# Editing a minibinder against a Listeria HNH endonuclease

The target is an HNH endonuclease from Listeria, possibly a single domain of it.

Target sequence: MEANLKNNDVYKVNKGKEHIGTLKKQEVRLPDVYEQPVNYTKRDRVEFNNLRKDFDNGIRKKFLKSLAADNGLVATFEKVGLSAQDIKKMEAGKVPTGYQVHHKLPLDDGGTNDFKNLVLIKNDPFHKVLTNTQKTLTKDLNVGETVKLEWPIPDGSIYPKK

Starting minibinder: QDIQEQIDYYFLLLREFFQKQGGPEQREFNRIAQQALDGDLDSDDRRRALARAIRLASRAGPAALRAFLEDYMDEDELQAVFALAQ

Every structure and outcome here is a computed prediction, and no affinity has been measured.

## Helix 1 and the flanking helices

The first mutant, Q4Y/E16Q/L37Y, is expected to make no real difference. In the binder's helix 1, position 4 only grazes target R52 as either glutamine or tyrosine. Position 16 in the same helix and position 37 in helix 2 have no steady partner before or after. The starting design remains the current lead.

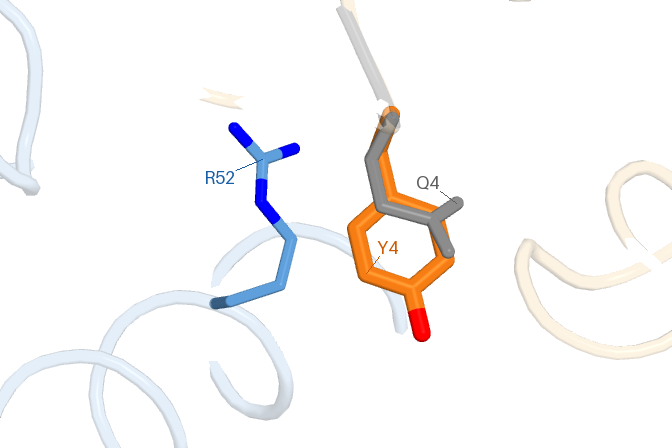
Q4Y near target R52, with the old binder laid onto the new pose, the old side chain gray, the new one orange and target residues blue. In every panel, a dashed line is a polar contact in that particular model; only those that persist from model to model count as bonds in the text.

L12D/L37Y is expected to help, and it becomes the current lead. Binder L12, in helix 1, rests against target N123. Aspartate keeps that contact and adds a hydrogen bond, which an asparagine amide can donate and leucine cannot accept. Y37 still has no steady partner and was also in the neutral first mutant, so D12 is the likelier source of the gain.

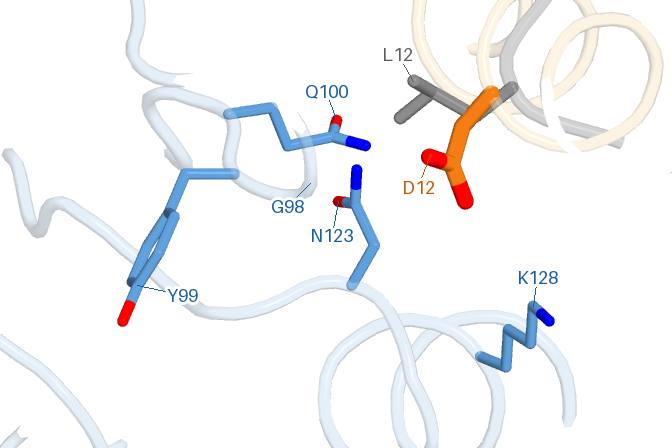
L12D among target G98, Y99, Q100, N123 and K128.

The conservative pair Y9F/E77D is expected to hurt and is not kept. Without its hydroxyl, the ring at binder position 9 in helix 1 still lies against target K128 and T131. The shorter acid at 77, in helix 5, still forms a salt bridge with target K135. These contacts do not explain the loss.

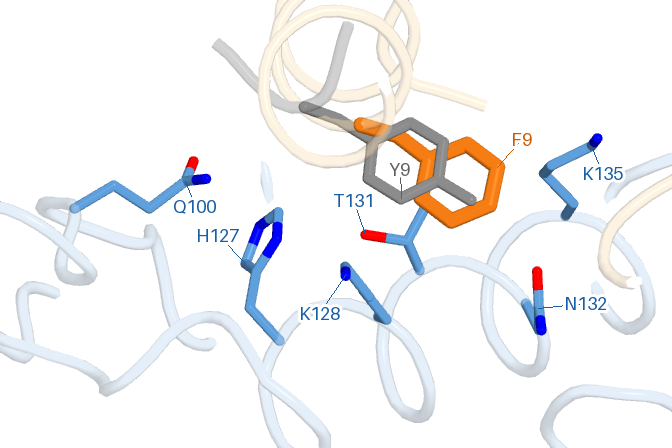
Y9F beside target H127, K128, T131 and K135.

D12S/Y37T is also expected to hurt, leaving the current lead in place. Serine touches target N123 but lacks the aspartate's hydrogen bond, while binder T37 only brushes target R60 and V95. Although both positions change, the result fits the idea that the bond to N123 matters.

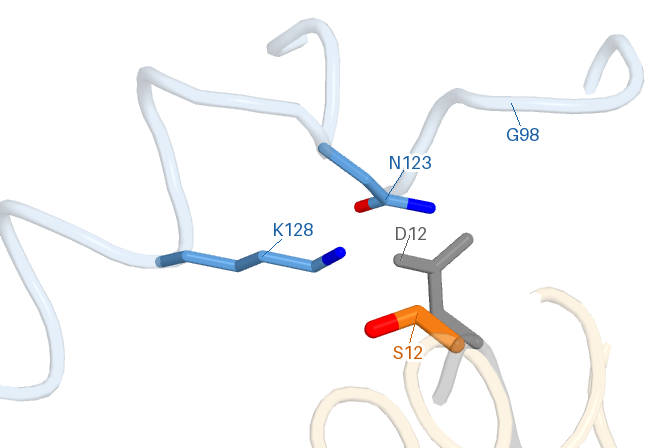
D12S with target G98, N123 and K128.

For Y9F/R46K/E77S, the expectation is that the edits hurt, and none is retained. Binder F9 keeps the tyrosine's packing. In helix 3, lysine gives up R46's contact with target D56 yet stays near the like charge of target R60. Serine at 77, short and neutral, loses the salt bridge to target K135. Either lost contact could contribute.

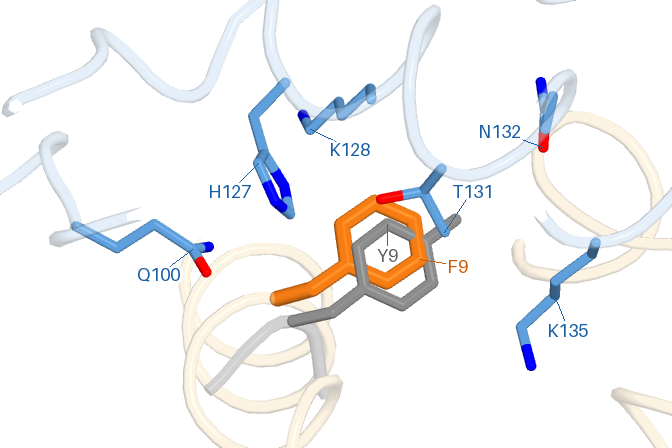
Y9F with target Q100, H127, K128, T131, N132 and K135.

E16D/D38N/E77W is expected to hurt and is set aside. In the current lead, E16 pairs with target K128 while sitting near the acidic target D124, and aspartate does the same. Binder N38, in helix 2, has only a faint remnant of D38's contact with target K94. W77 packs against target K135 but cannot pair with its charge. Removing acids beside target lysines is a plausible cost.

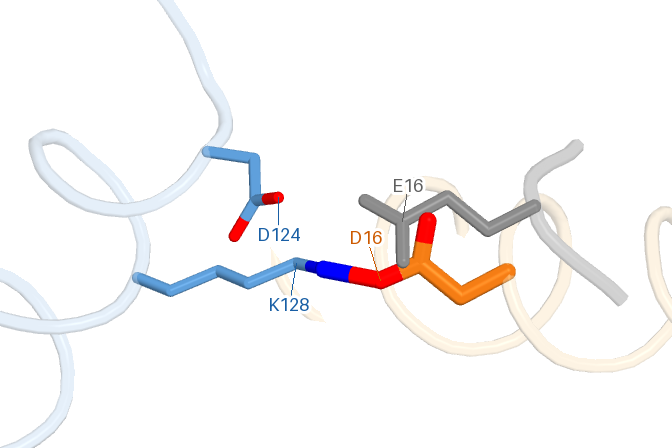
E16D near target D124 and K128.

## The amino terminus, helix 1 and helix 3

Q4M/E5A/G39M is expected to hurt badly and is discarded. In the current lead, Q4 skims target F48, N49 and R52, E5 in helix 1 packs against target F48, and the loop residue G39 lightly touches target K61. The mutant cannot be placed on the target with confidence, so its contacts are unknown. Trimming E5 may remove useful packing, or methionine may not fit where glycine did.

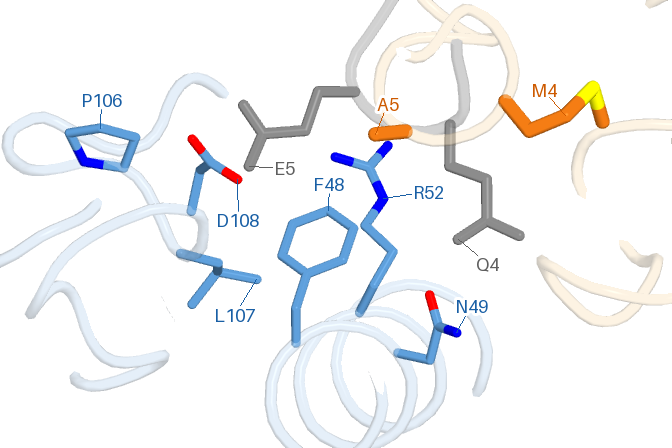
E5A and Q4M near target F48, N49, R52, P106, L107 and D108.

With E16Q/A49S/S58I, the edits are expected to hurt, and the current lead stands. Binder Q16 exchanges the salt bridge to target K128 for a hydrogen bond to target D124. Positions 49 and 58, in helix 3, have no steady target contact either way. The pose shifts: binder D2 gains packing on target F48, but D12 loses its bond to target N123, Y9 leaves target T131 and Y72 leaves target L23. E16Q was part of a neutral mutant when position 16 had no partner, so any cost probably depends on context.

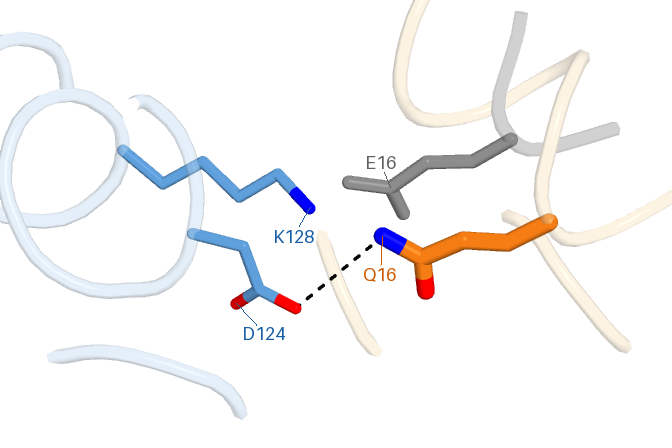
E16Q near target D124 and K128.

Y9K/E16D/S43Q is expected to hurt severely and goes no further. No reliable pose emerges. The edits replace the binder's ring against target K128 and T131, shorten the acid paired with K128, and enlarge the helix 3 serine that hydrogen-bonds to target D56. A lysine facing another lysine is a reasonable suspect, though it is not tested alone.

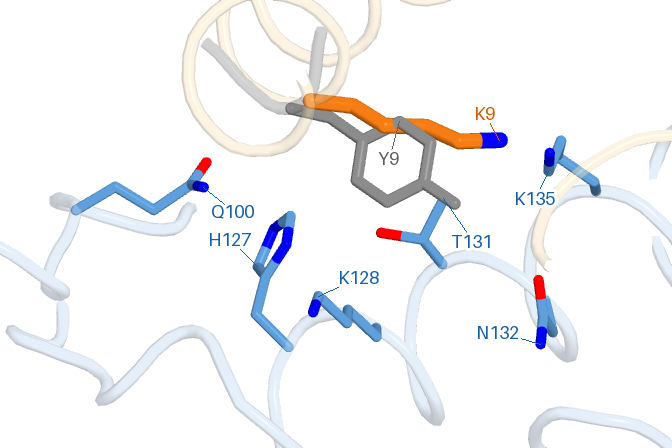
Y9K near target H127, K128, T131 and K135, with the mutant laid onto the earlier design's pose.

D2M/E5R/Y9N is likewise expected to hurt severely and is dropped. Again the placement is uncertain. Binder D2, in the opening loop, has a salt bridge with target K42 in the current lead, despite lying near the acidic target D108, and methionine cannot supply that pairing. The mutant also reverses E5's charge beside target F48 and removes the ring at 9, so several interactions may fail together.

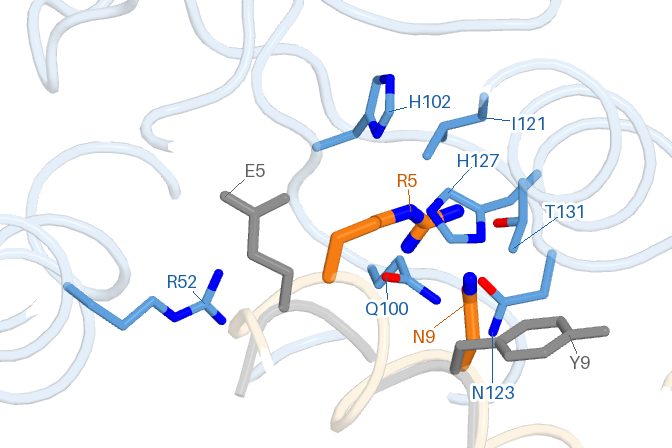
E5R and Y9N near target R52, Q100, H102, N123, H127 and T131, with the mutant laid onto the earlier design's pose.

The edits in E16Y/D42N/E77W are expected to hurt, so the current lead is unchanged. Binder Y16 has no steady partner, N42 loses the loop's faint touch on target N57, and W77 again merely packs on target K135. The salt bridges to target K128 and K135 both disappear, suggesting that aromatic bulk is a poor substitute for charge here.

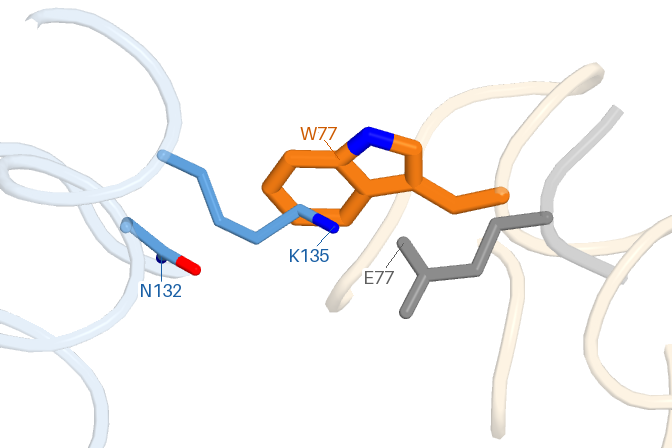
E77W beside target N132 and K135.

R15H/S43K is expected to hurt greatly and is not adopted. Binder R15, in helix 1, packs on target T97, whereas histidine just reaches target R60. Lysine at 43 loses the serine's hydrogen bond to target D56 and finds no steady partner, despite carrying the opposite charge to D56. The binder adopts a different pose, making blame hard to assign.

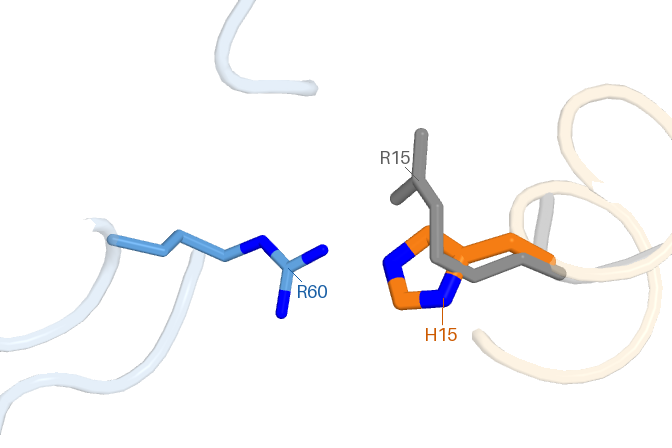
R15H near target R60, with the old binder laid onto the new pose.

## The rim and helices 2 to 4

Q6N/Q34E/I54V is expected to help and takes over as the current lead. In helix 1, Q6 brushes target T131 and K135, and the shorter asparagine brushes only T131. Binder positions 34 in helix 2 and 54 in helix 3 have no steady contact before or after. Elsewhere, Y72 in helix 4 gains a backbone hydrogen bond with target K135. The benefit may therefore be indirect, and no single edit can be credited.

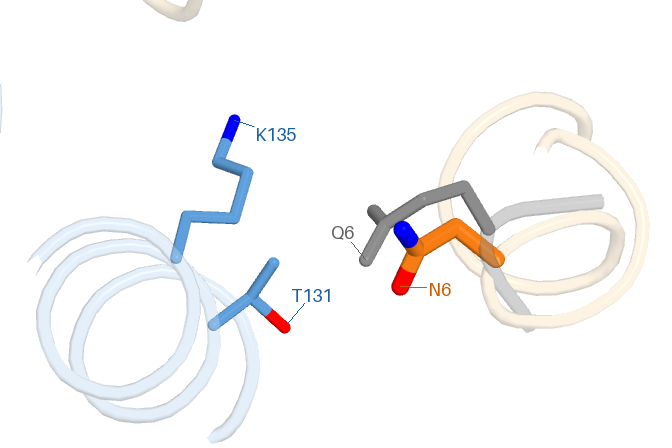
Q6N near target T131 and K135.

Q4Y/A36V/F68H is expected to help greatly, and all its edits pass into the current lead. Position 4 stays peripheral, grazing target F48 and R52 instead of N49 and R52. Binder positions 36 in helix 2 and 68 in helix 4 remain without steady partners. The new hydrogen bonds are elsewhere: binder Y37 pairs backbone to backbone with target V95, S43 gains a backbone bond with target N57, and R47 bonds to target N49. Helices 2 and 3 may be seated better. Q4Y also appeared in the neutral first mutant, so it should not be assumed responsible.

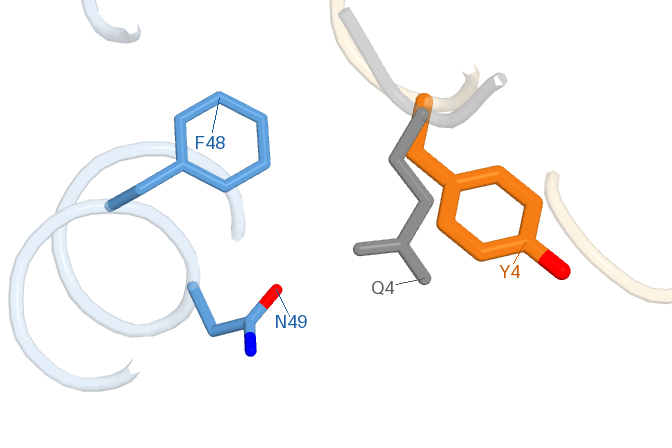
Q4Y near target F48 and N49.

E16Q/Y37A/D71H is expected to hurt heavily and is rejected. Binder A37 keeps the backbone bond to target V95, which needs no ring. However, Q16 loses the salt bridge to target K128, and H71 in helix 4 barely reaches target K24, against which D71 packs. New contacts form, including a salt bridge from binder D40 to target K61. They apparently fail to offset the losses, which extend to binder D8's salt bridge with target R60, E5's packing on target F48 and Y9's on target T131.

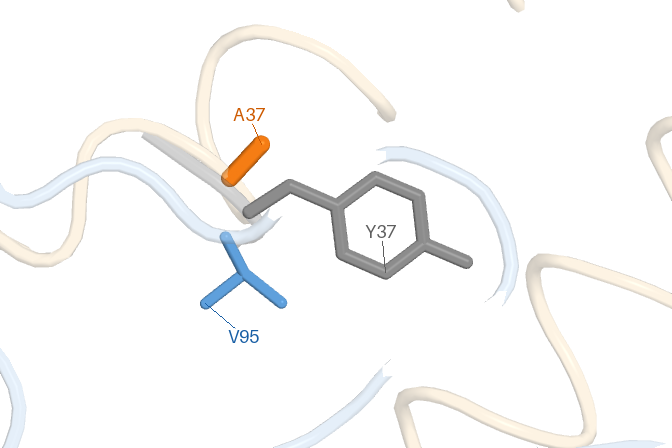
Y37A beside target V95.

## Charged positions across the interface

D2N/E16R/D38Q is expected to hurt substantially and is not carried forward. Binder D2 now pairs with target R45 and makes a backbone hydrogen bond with target D108, but neutral asparagine retains only packing, on F48 and D108. Binder R16 trades target K128 for a salt bridge with target D124, and Q38 hydrogen-bonds to target K94. Those look reasonable locally, yet binder D8 loses target R60 and Y9 loses target T131 and K135. A new salt bridge need not improve the whole interface.

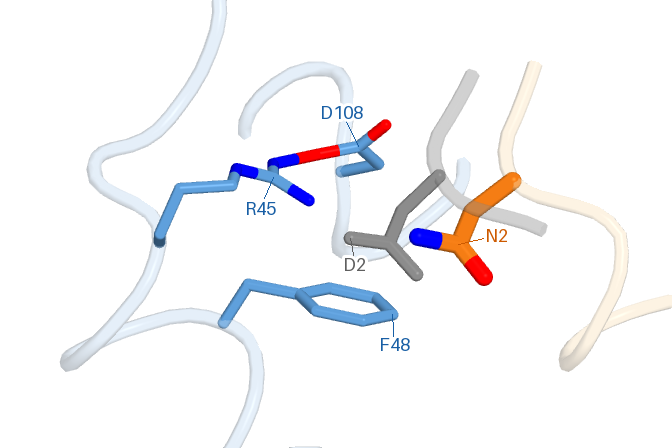
D2N with target R45, F48 and D108.

D2N/D8R/D38V, too, is expected to hurt substantially, and the current lead stays. Binder N2 again lacks the salt bridge to target R45. In helix 1, R8 still packs on target Q100 and bonds to the backbone of target Y99, but cannot pair with target R60. V38 swaps packing on target K94 for a backbone bond with target V95. Binder D12 also leaves target N123. Stripping acids from a binder that faces so many basic residues probably outweighs the new contacts.

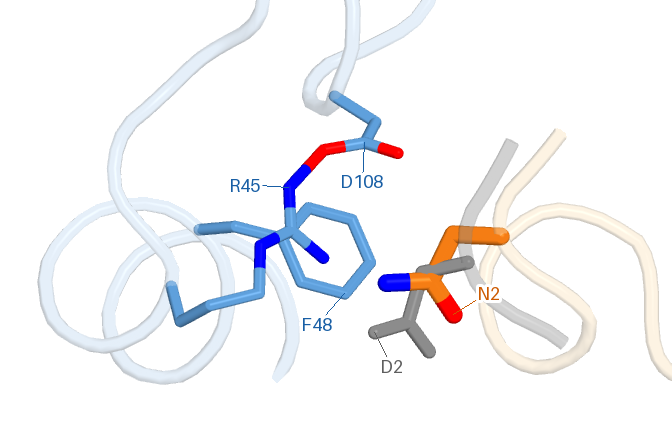
D2N near target R45, F48 and D108.

R46E/D71W/D74E is expected to hurt a great deal and is not kept. Binder R46 pairs with target D56 while lying near target R60. Glutamate reverses this, pairing with R60 and sitting near the like charge of D56. Binder D8 loses its own bridge to R60, perhaps through competition. W71 packs on target K24 and K25, while the longer E74 loses the loop's salt bridge with target K139. Even an edit that preserves charge can forfeit a partner.

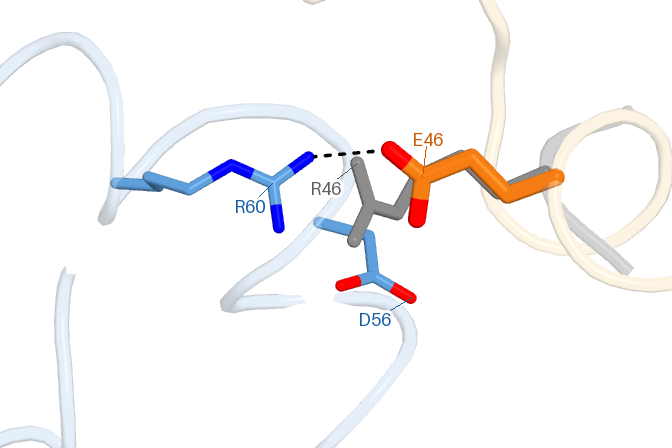
R46E with target D56 and R60.

## What the target wants

The best design overall carries Q4Y/Q6N/L12D/Q34E/A36V/L37Y/I54V/F68H. It is predicted to bind far better than the start, with a confidently modelled interface.

Final sequence: QDIYENIDYYFDLLREFFQKQGGPEQREFNRIAEQVYDGDLDSDDRRRALARAVRLASRAGPAALRAHLEDYMDEDELQAVFALAQ

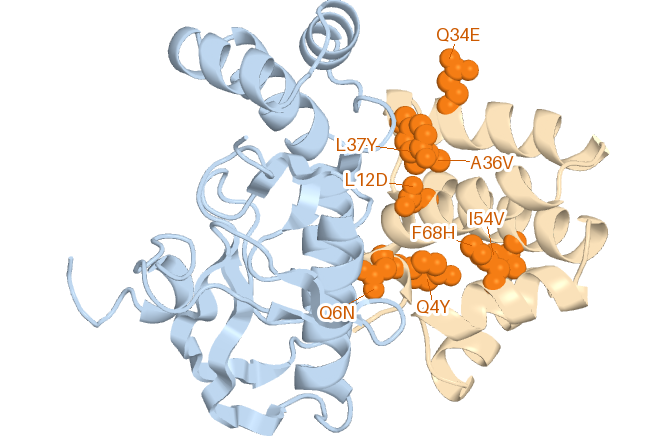
The final complex, with the target pale blue, the binder pale orange and side chains that differ from the start as orange spheres.

The predictions favor a largely acidic binder face. D2 pairs with target R45, D8 with target R60, E16 with target K128, D74 with target K139 and E77 with target K135. Binder E5 pairs with target R52 while packing on target F48, P106 and L107. Alongside these, the predictions favor aspartate at 12 to hydrogen-bond with target N123, and tyrosine at 9 to lie against target H127, K128 and T131 and bond to K135.

In helix 3, the favored residues are a small polar S43 and a basic R46 against target D56, with R47 bonding to target N49. Binder Y72 packs on target L23, K24 and K128, and position 37 holds target V95 through its backbone.

The predictions argue against neutralizing or reversing the interface acids, replacing Y9 or putting longer side chains at 43. Because edits always come in groups, these preferences are inferences. Positions with little direct contact are worth varying, since the largest predicted gain comes from such edits.